Refining a minibinder against a Daphnia CUB domain protein

The target was a CUB domain-containing protein from the water flea Daphnia pulex: MCSNVTSAGTGVVQSPNFPADYGNGFRTCKVTIVVPAGKKIRLEFTTFNLETRKGFIKVNDRNSTYLSGVTGNTFPAVVTTTSNTVLLQFTSASSTKSNSVTYNWQATYTAV

The starting design was a 68-residue minibinder: LNFYNSEQAVREFARAIKDMFDVDQFEDFFNDFEQFDEDGGGPLAALARALLREALEELRRERRRHHH

Co-folded model of the target and the binder:
């Protein structure tokens, strides 16, 4: 369970244990970002390293899906919402592979 | 920290994956997941595969309703 985030302006959301690897195991993590009414949310990933086709991020609100199941290590486009609330959902599948690659992500958001 | 028992975590994962993908993306994901399950599966991986298969069939039914 991830915590909802409410901010008057700027904040950060990130993978569990960031900057360390987000770990093995099945998980899902939902983060609701709320900024003041009348403002929009600009969300920009500053670290993006998901295990390809095993870790995924969706970013959406009631009206639109801004990122639909993005994966891998290609930075997603900056999201600018049409409302003051957006949901970020991170999910990952179990992996037992032993390797030295670090999987993690971090995004900043700003009320605009 | 998020705390789930292992079965609950698997059920929530399957639900989240169904929500993230259209049927074509889900088919690609499910095919890769089946290979992973063969390599190191256990009761939790078997549960995940069963739930994901069920979710895929639901998405296929939804697409048929829109295409005729």
């Amino acid at each position: 369970m991830c915590s909802n985030v409410t901010s008057a302006g700027t904040g950060v959301v990130q993978s569990p244990n960031f900057p360390a690897d987000y770990g093995n195991g099945f998980r899902t993590c939902k983060v609701t970002i709320v900024v003041p009414a009348g403002k929009k949310i600009r969300l920009e990933f500053t670290t993006f390293n998901l295990e390809t086709r095993k870790g995924f991020i969706k970013v959406n609100d009631r009206n639109s899906t801004y990122l639909s199941g993005v994966t891998g290590n290609t930075f997603p486009a900056v999201v600018t919402t049409t409302s003051n609330t957006v949901l970020l959902q991170f999910t990952s599948a179990s992996s037992t592979k032993s390797n030295s690659v670090t999987y993690n992500w971090q995004a900043t958001y700003t009320a605009v | 920290l998020n705390f789930y028992n292992s079965e609950q975590a698997v059920r929530e994962f399957a639900r989240a994956i169904k929500d993230m993908f259209d049927v074509d993306q889900f088919e690609d994901f499910f095919n890769d997941f089946e290979q992973f399950d063969e390599d190191g599966g256990g009761p939790l991986a078997a549960l995940a595969r069963a739930l994901l298969r069920e979710a895929l069939e639901e998405l296929r039914r939804e697409r048929r309703r829109h295409h005729h």

Every structure and outcome here was computed from a predicted complex and its interface, and none was measured.

The binder's first helix lay across the target's strands, with binder F13 against target F26, S92 and A93, and binder M20 among target F56, K58, Q89, F90 and T91. Binder V10, F33 and A48 also gathered around target F26, while binder F21 and F29 met target F56. On the second helix, binder D32 formed a salt bridge with R53 in a target loop. Replacements below always refer to the binder.

1. N2F/V10W/F29K seemed to hurt predicted binding, so the starting design stayed. Binder N2 had no stable contact, but V10 and F29 had rested on target F26 and F56, respectively. The mutant could not be placed reliably. A bulky tryptophan or a charged lysine may have suited those aromatic surfaces poorly, though their effects could not be separated.

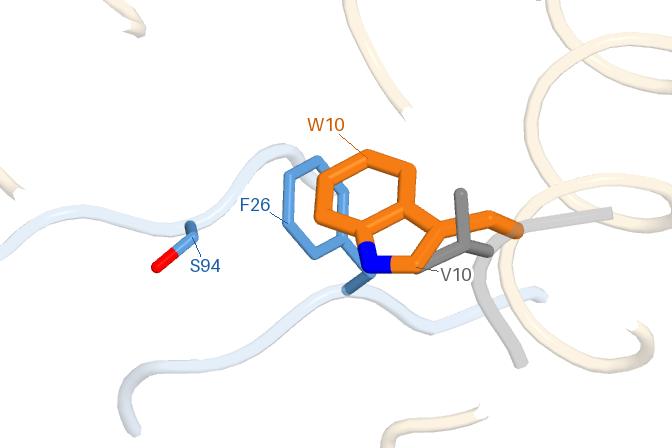
V10W near target F26 and S94, laid onto the earlier pose, with the old side chain gray, the new one orange and target residues blue. Here and below, any dashes link polar atoms that lie close in one sampled model; the text goes by what most predictions agree on, which may be fewer bonds.

2. Carrying V10S/F13Y/M20R/F21T, the binder was predicted to bind less well than the starting design. All four positions had made nonpolar contacts, the first two with target F26 and the others with target F56, and all became more polar. That plausibly weakened both patches, but no dependable pose emerged to confirm it.

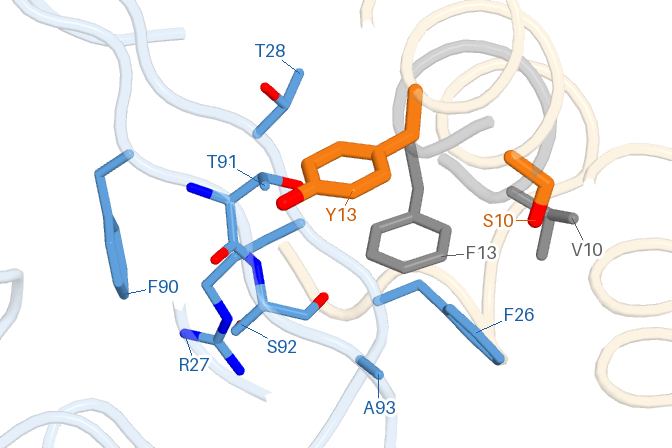
F13Y and V10S laid onto the earlier pose, near target F26, T28, S92 and A93.

3. V10N/F21R/F33K/F36L pushed predicted binding downward and was dropped. Binder V10 and F33 had touched target F26, binder F21 had touched target F56 and G69, and binder F36 had leaned on target S94. The mutant's position was uncertain, so the likely cost of trading hydrophobic groups for polar and charged ones remained an inference.

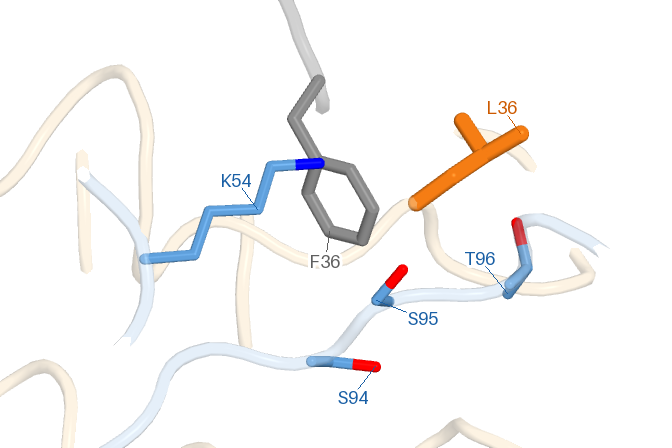
F36L laid onto the earlier pose, near target K54, S94 and S95.

4. The F13P mutant looked like a worse binder than the starting design in the prediction. It removed the ring that had covered target F26, S92 and A93, and no reliable pose was found. Proline also lacks the backbone NH that a helix needs, so lost packing and a distorted first helix were both possible causes.

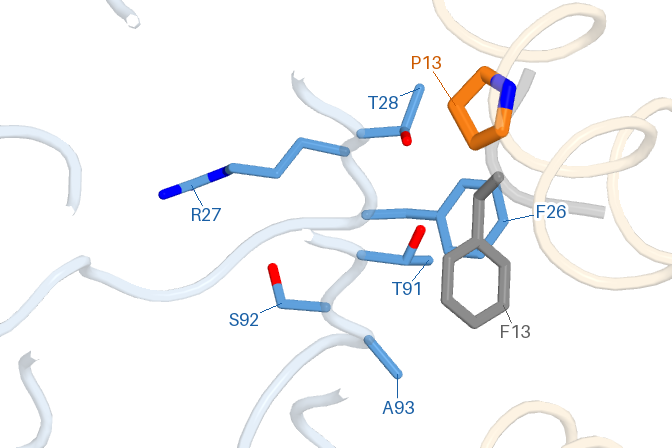
F13P beside target F26, T28, S92 and A93.

5. The effect of F36E on computed binding was favorable, making this the best design so far. In a binder loop, the phenylalanine had rested against target S94, whereas glutamate formed a salt bridge with target K54. An acid probably suited this polar, positively charged spot better than a greasy ring. Elsewhere, binder A16 gained contact with target T91, and binder M20 shifted from target Q89 and T91 toward G69.

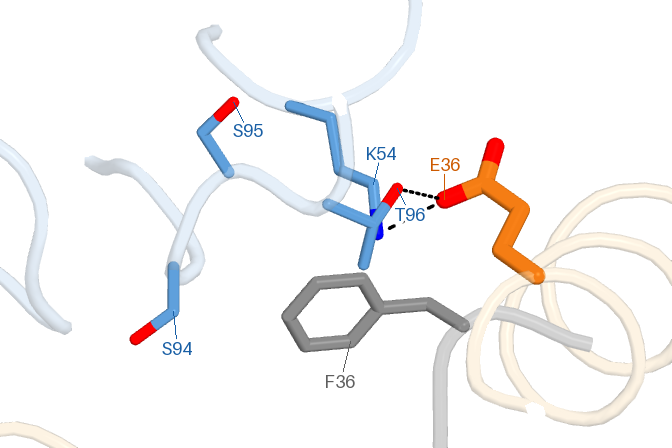
F36E beside target K54, S94 and S95.

6. For the A16Q/F21L/A45K mutant, the interface was predicted to bind better, and all three replacements were kept. On the first helix, binder A16 had touched target T91. Glutamine also reached target T28 and K30 and hydrogen-bonded to the backbone of target C29 and F90, a natural role for an amide that can both donate and accept. Binder L21 preserved the contact with target F56, while binder K45 gave up a faint touch on target F26. The glutamine was an appealing explanation, but it was not introduced alone.

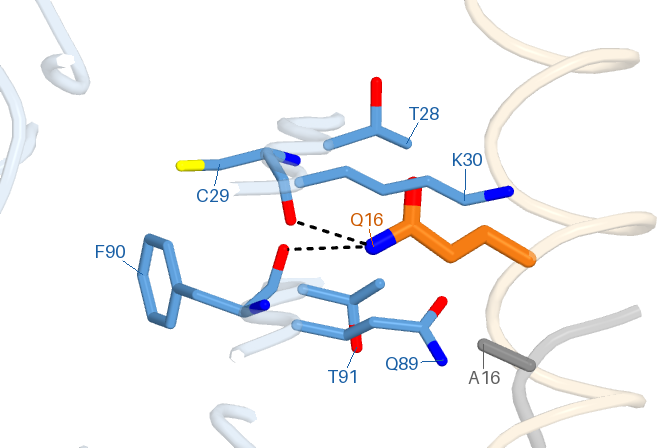
A16Q beside target T28, C29, K30, F90 and T91.

7. Y4H/F13R/M20L/D32L seemed to hurt modelled binding badly and was discarded. Binder Y4 had only grazed the target, but F13 and M20 had spread across its strands, and binder D32 had paired with target R53. The mutant had no trustworthy pose. Putting a charge into the packed center while removing a salt bridge could account for the large loss.

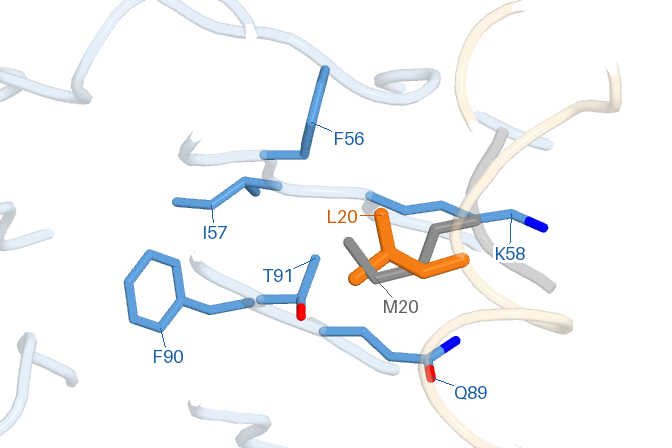
M20L beside target F56, I57, K58, Q89, F90 and T91.

8. With V10A/I17L/D28E/A46L, the binder improved in predicted binding and became the best design so far. Binder A10 still met target F26, binder L17 still met target F56, and binder E28 still only brushed target R53. Position 46, on the third helix, had no lasting contact before or after. A hydrogen bond appeared between binder E38 and target S95, but the contacts did not clearly explain the gain.

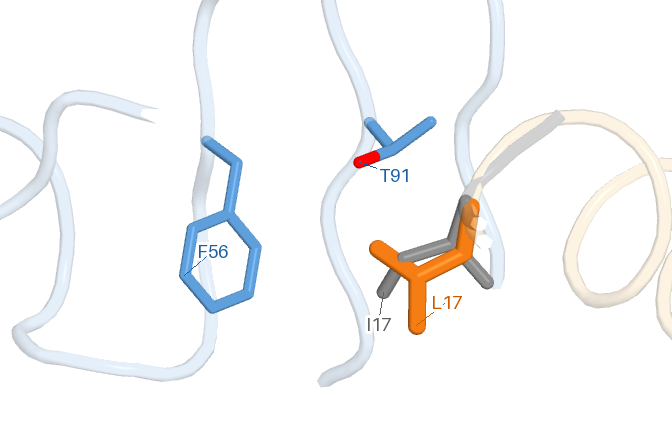
I17L beside target F56 and T91.

9. Q16N moved predicted binding downward, so glutamine stayed. Asparagine carries the same amide on a side chain one carbon shorter. It hydrogen-bonded to target T28 and K30 but no longer reached target T91 or the backbone of C29 and F90. This suggested that reach mattered here, and that other hydrogen bonds were no substitute for those to the backbone.

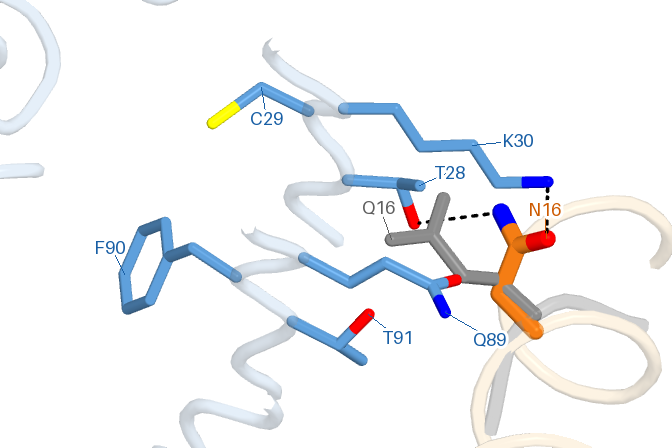
Q16N beside target T28, C29, K30 and F90.

10. The K45L mutant was modelled as neither a better nor a worse binder than the best design so far, and lysine was retained. On the third helix, the lysine had no persistent partner, and leucine merely skimmed target F26. The position was probably too peripheral for extra hydrophobic surface to count.

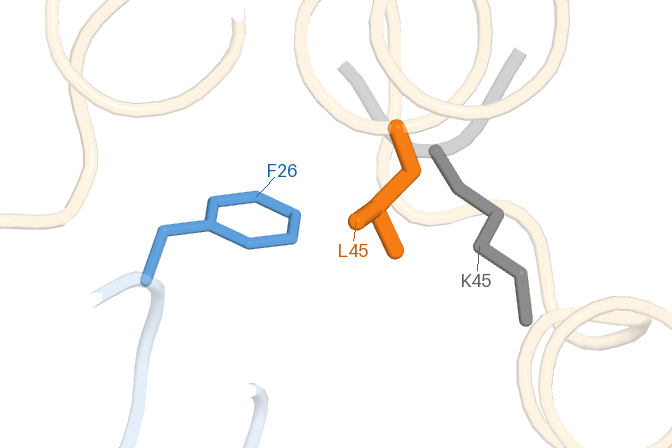
K45L beside target F26.

11. The predicted effect of A9V/E28L/E36A on binding was strongly detrimental, and the mutant was set aside. Binder V9 grazed target F26 as the alanine had, and binder L28 settled against target R53, but binder A36 lost the salt bridge to target K54. That fitted the earlier benefit of glutamate there, although the other replacements may have contributed. Binder A10 also lost contact with target F26.

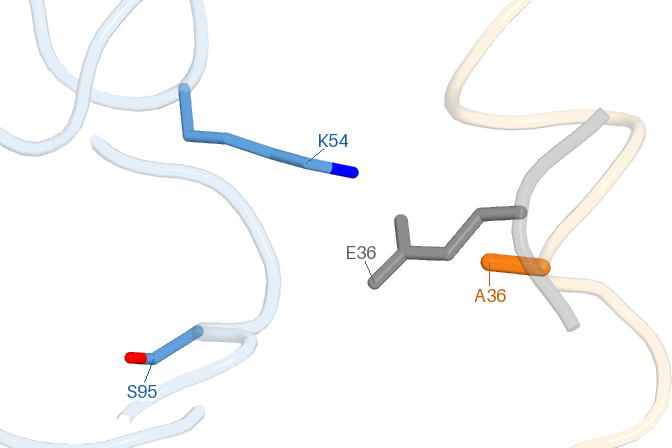
E36A beside target K54 and S95.

12. For the Y4K mutant, the interface was expected to bind about the same, so tyrosine stayed. Near the start of the first helix, it had made only glancing contact with target F26, and lysine found no stable partner. The hydrogen bond from binder E38 to target S95 vanished, as it had with K45L, suggesting that this bond contributed little.

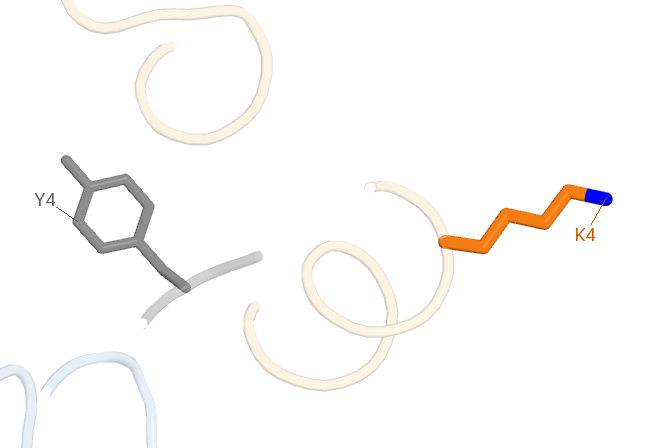
Y4K with the old binder laid onto the new pose and no target residue close enough to draw.

13. F13L appeared to hurt computed binding and was not kept. The phenylalanine had spanned target F26, T28, T91, S92 and A93, whereas leucine reached only F26 and A93. Leucine is hydrophobic and comfortable in a helix, so the loss pointed to a need for the ring's broad, flat shape.

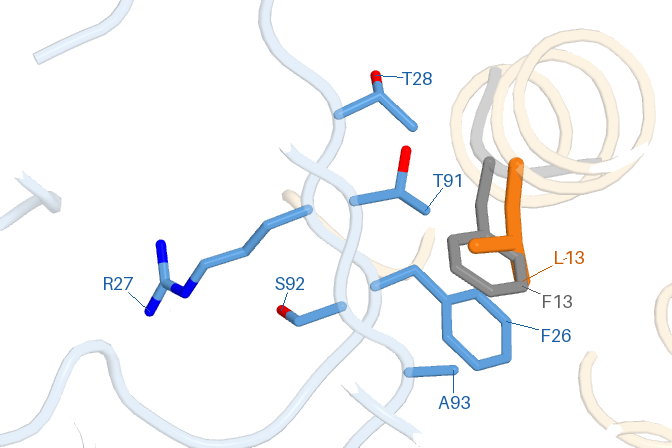
F13L beside target F26, T28, T91, S92 and A93.

14. Carrying F13W/L17I/E38D, the binder was greatly impaired in predicted binding relative to the best design so far. Tryptophan stayed against target F26 and A93 and hydrogen-bonded to target T91 and the S92 backbone, but it packed less widely than phenylalanine. Binder position 17 switched from target F56 to T91, and the shorter binder D38 lost target S95. The new hydrogen bonds apparently did not offset the altered packing, though no single replacement could be blamed.

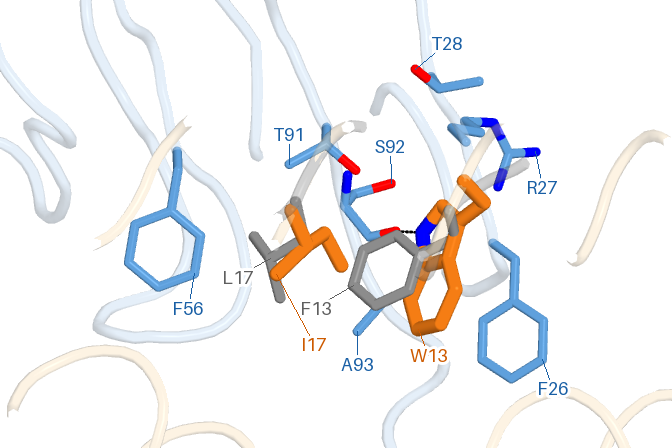
F13W and L17I beside target F26, F56, T91, S92 and A93.

15. Y4T/A10S/L17Y/L21E drove predicted binding sharply downward and was dropped. Binder Y4 and A10 had lain by target F26, and binder L17 and L21 had both pressed on target F56. The mutant could not be positioned with confidence. A larger tyrosine and a charged glutamate may have spoiled the nonpolar cover over target F56.

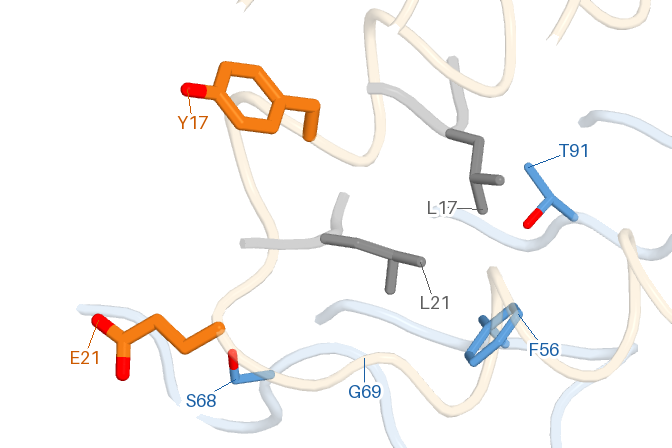
L17Y and L21E laid onto the earlier pose, near target F56, S68, G69 and T91.

16. The E12R mutant looked like a better binder in the prediction than the best design so far, and it was kept. On the first helix, both glutamate and arginine made only marginal contact with target T28, so direct contacts did not explain the gain. Reversing the charge may have altered longer-range electrostatics or the helix itself.

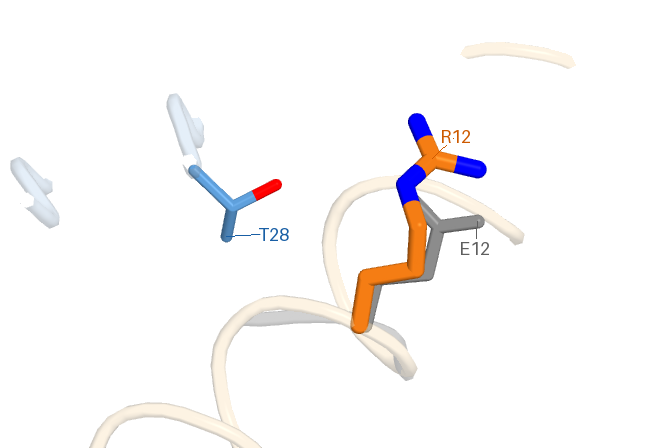
E12R beside target T28.

The best design overall carried V10A/E12R/A16Q/I17L/F21L/D28E/F36E/A45K/A46L. It was predicted to bind far better than the start, with a confidently modelled interface.

Its sequence was: LNFYNSEQAARRFARQLKDMLDVDQFEEFFNDFEQEDEDGGGPLKLLARALLREALEELRRERRRHHH

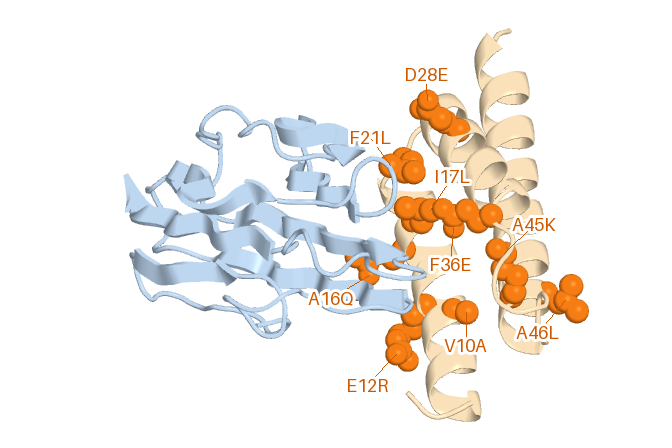
The final complex, with the target pale blue, the binder pale orange and side chains that differ from the start as orange spheres.

Against this target, the predictions favored a nonpolar center built around target F26 and F56. Binder F13 and M20 made the broadest packing contacts, and phenylalanine at position 13 outperformed both leucine and proline in single replacements. Binder A10, F33, L44 and A48 surrounded target F26, while binder L17, L21 and F29 covered target F56.

Around that center, the predictions favored polar side chains that could reach a specific partner: glutamine at binder position 16 for the backbone of target C29 and F90, and glutamate at binder position 36 for target K54. Binder D32 kept its salt bridge with target R53 but was never tested alone. Arginine was preferred to glutamate at binder position 12 for unclear reasons, and positions 4 and 45 tolerated the single replacements tried. The computed results argued against shortening binder Q16, giving up the acid at position 36 or replacing binder F13. Less directly, the combined mutants argued against putting polar or charged groups over the target's two aromatic patches.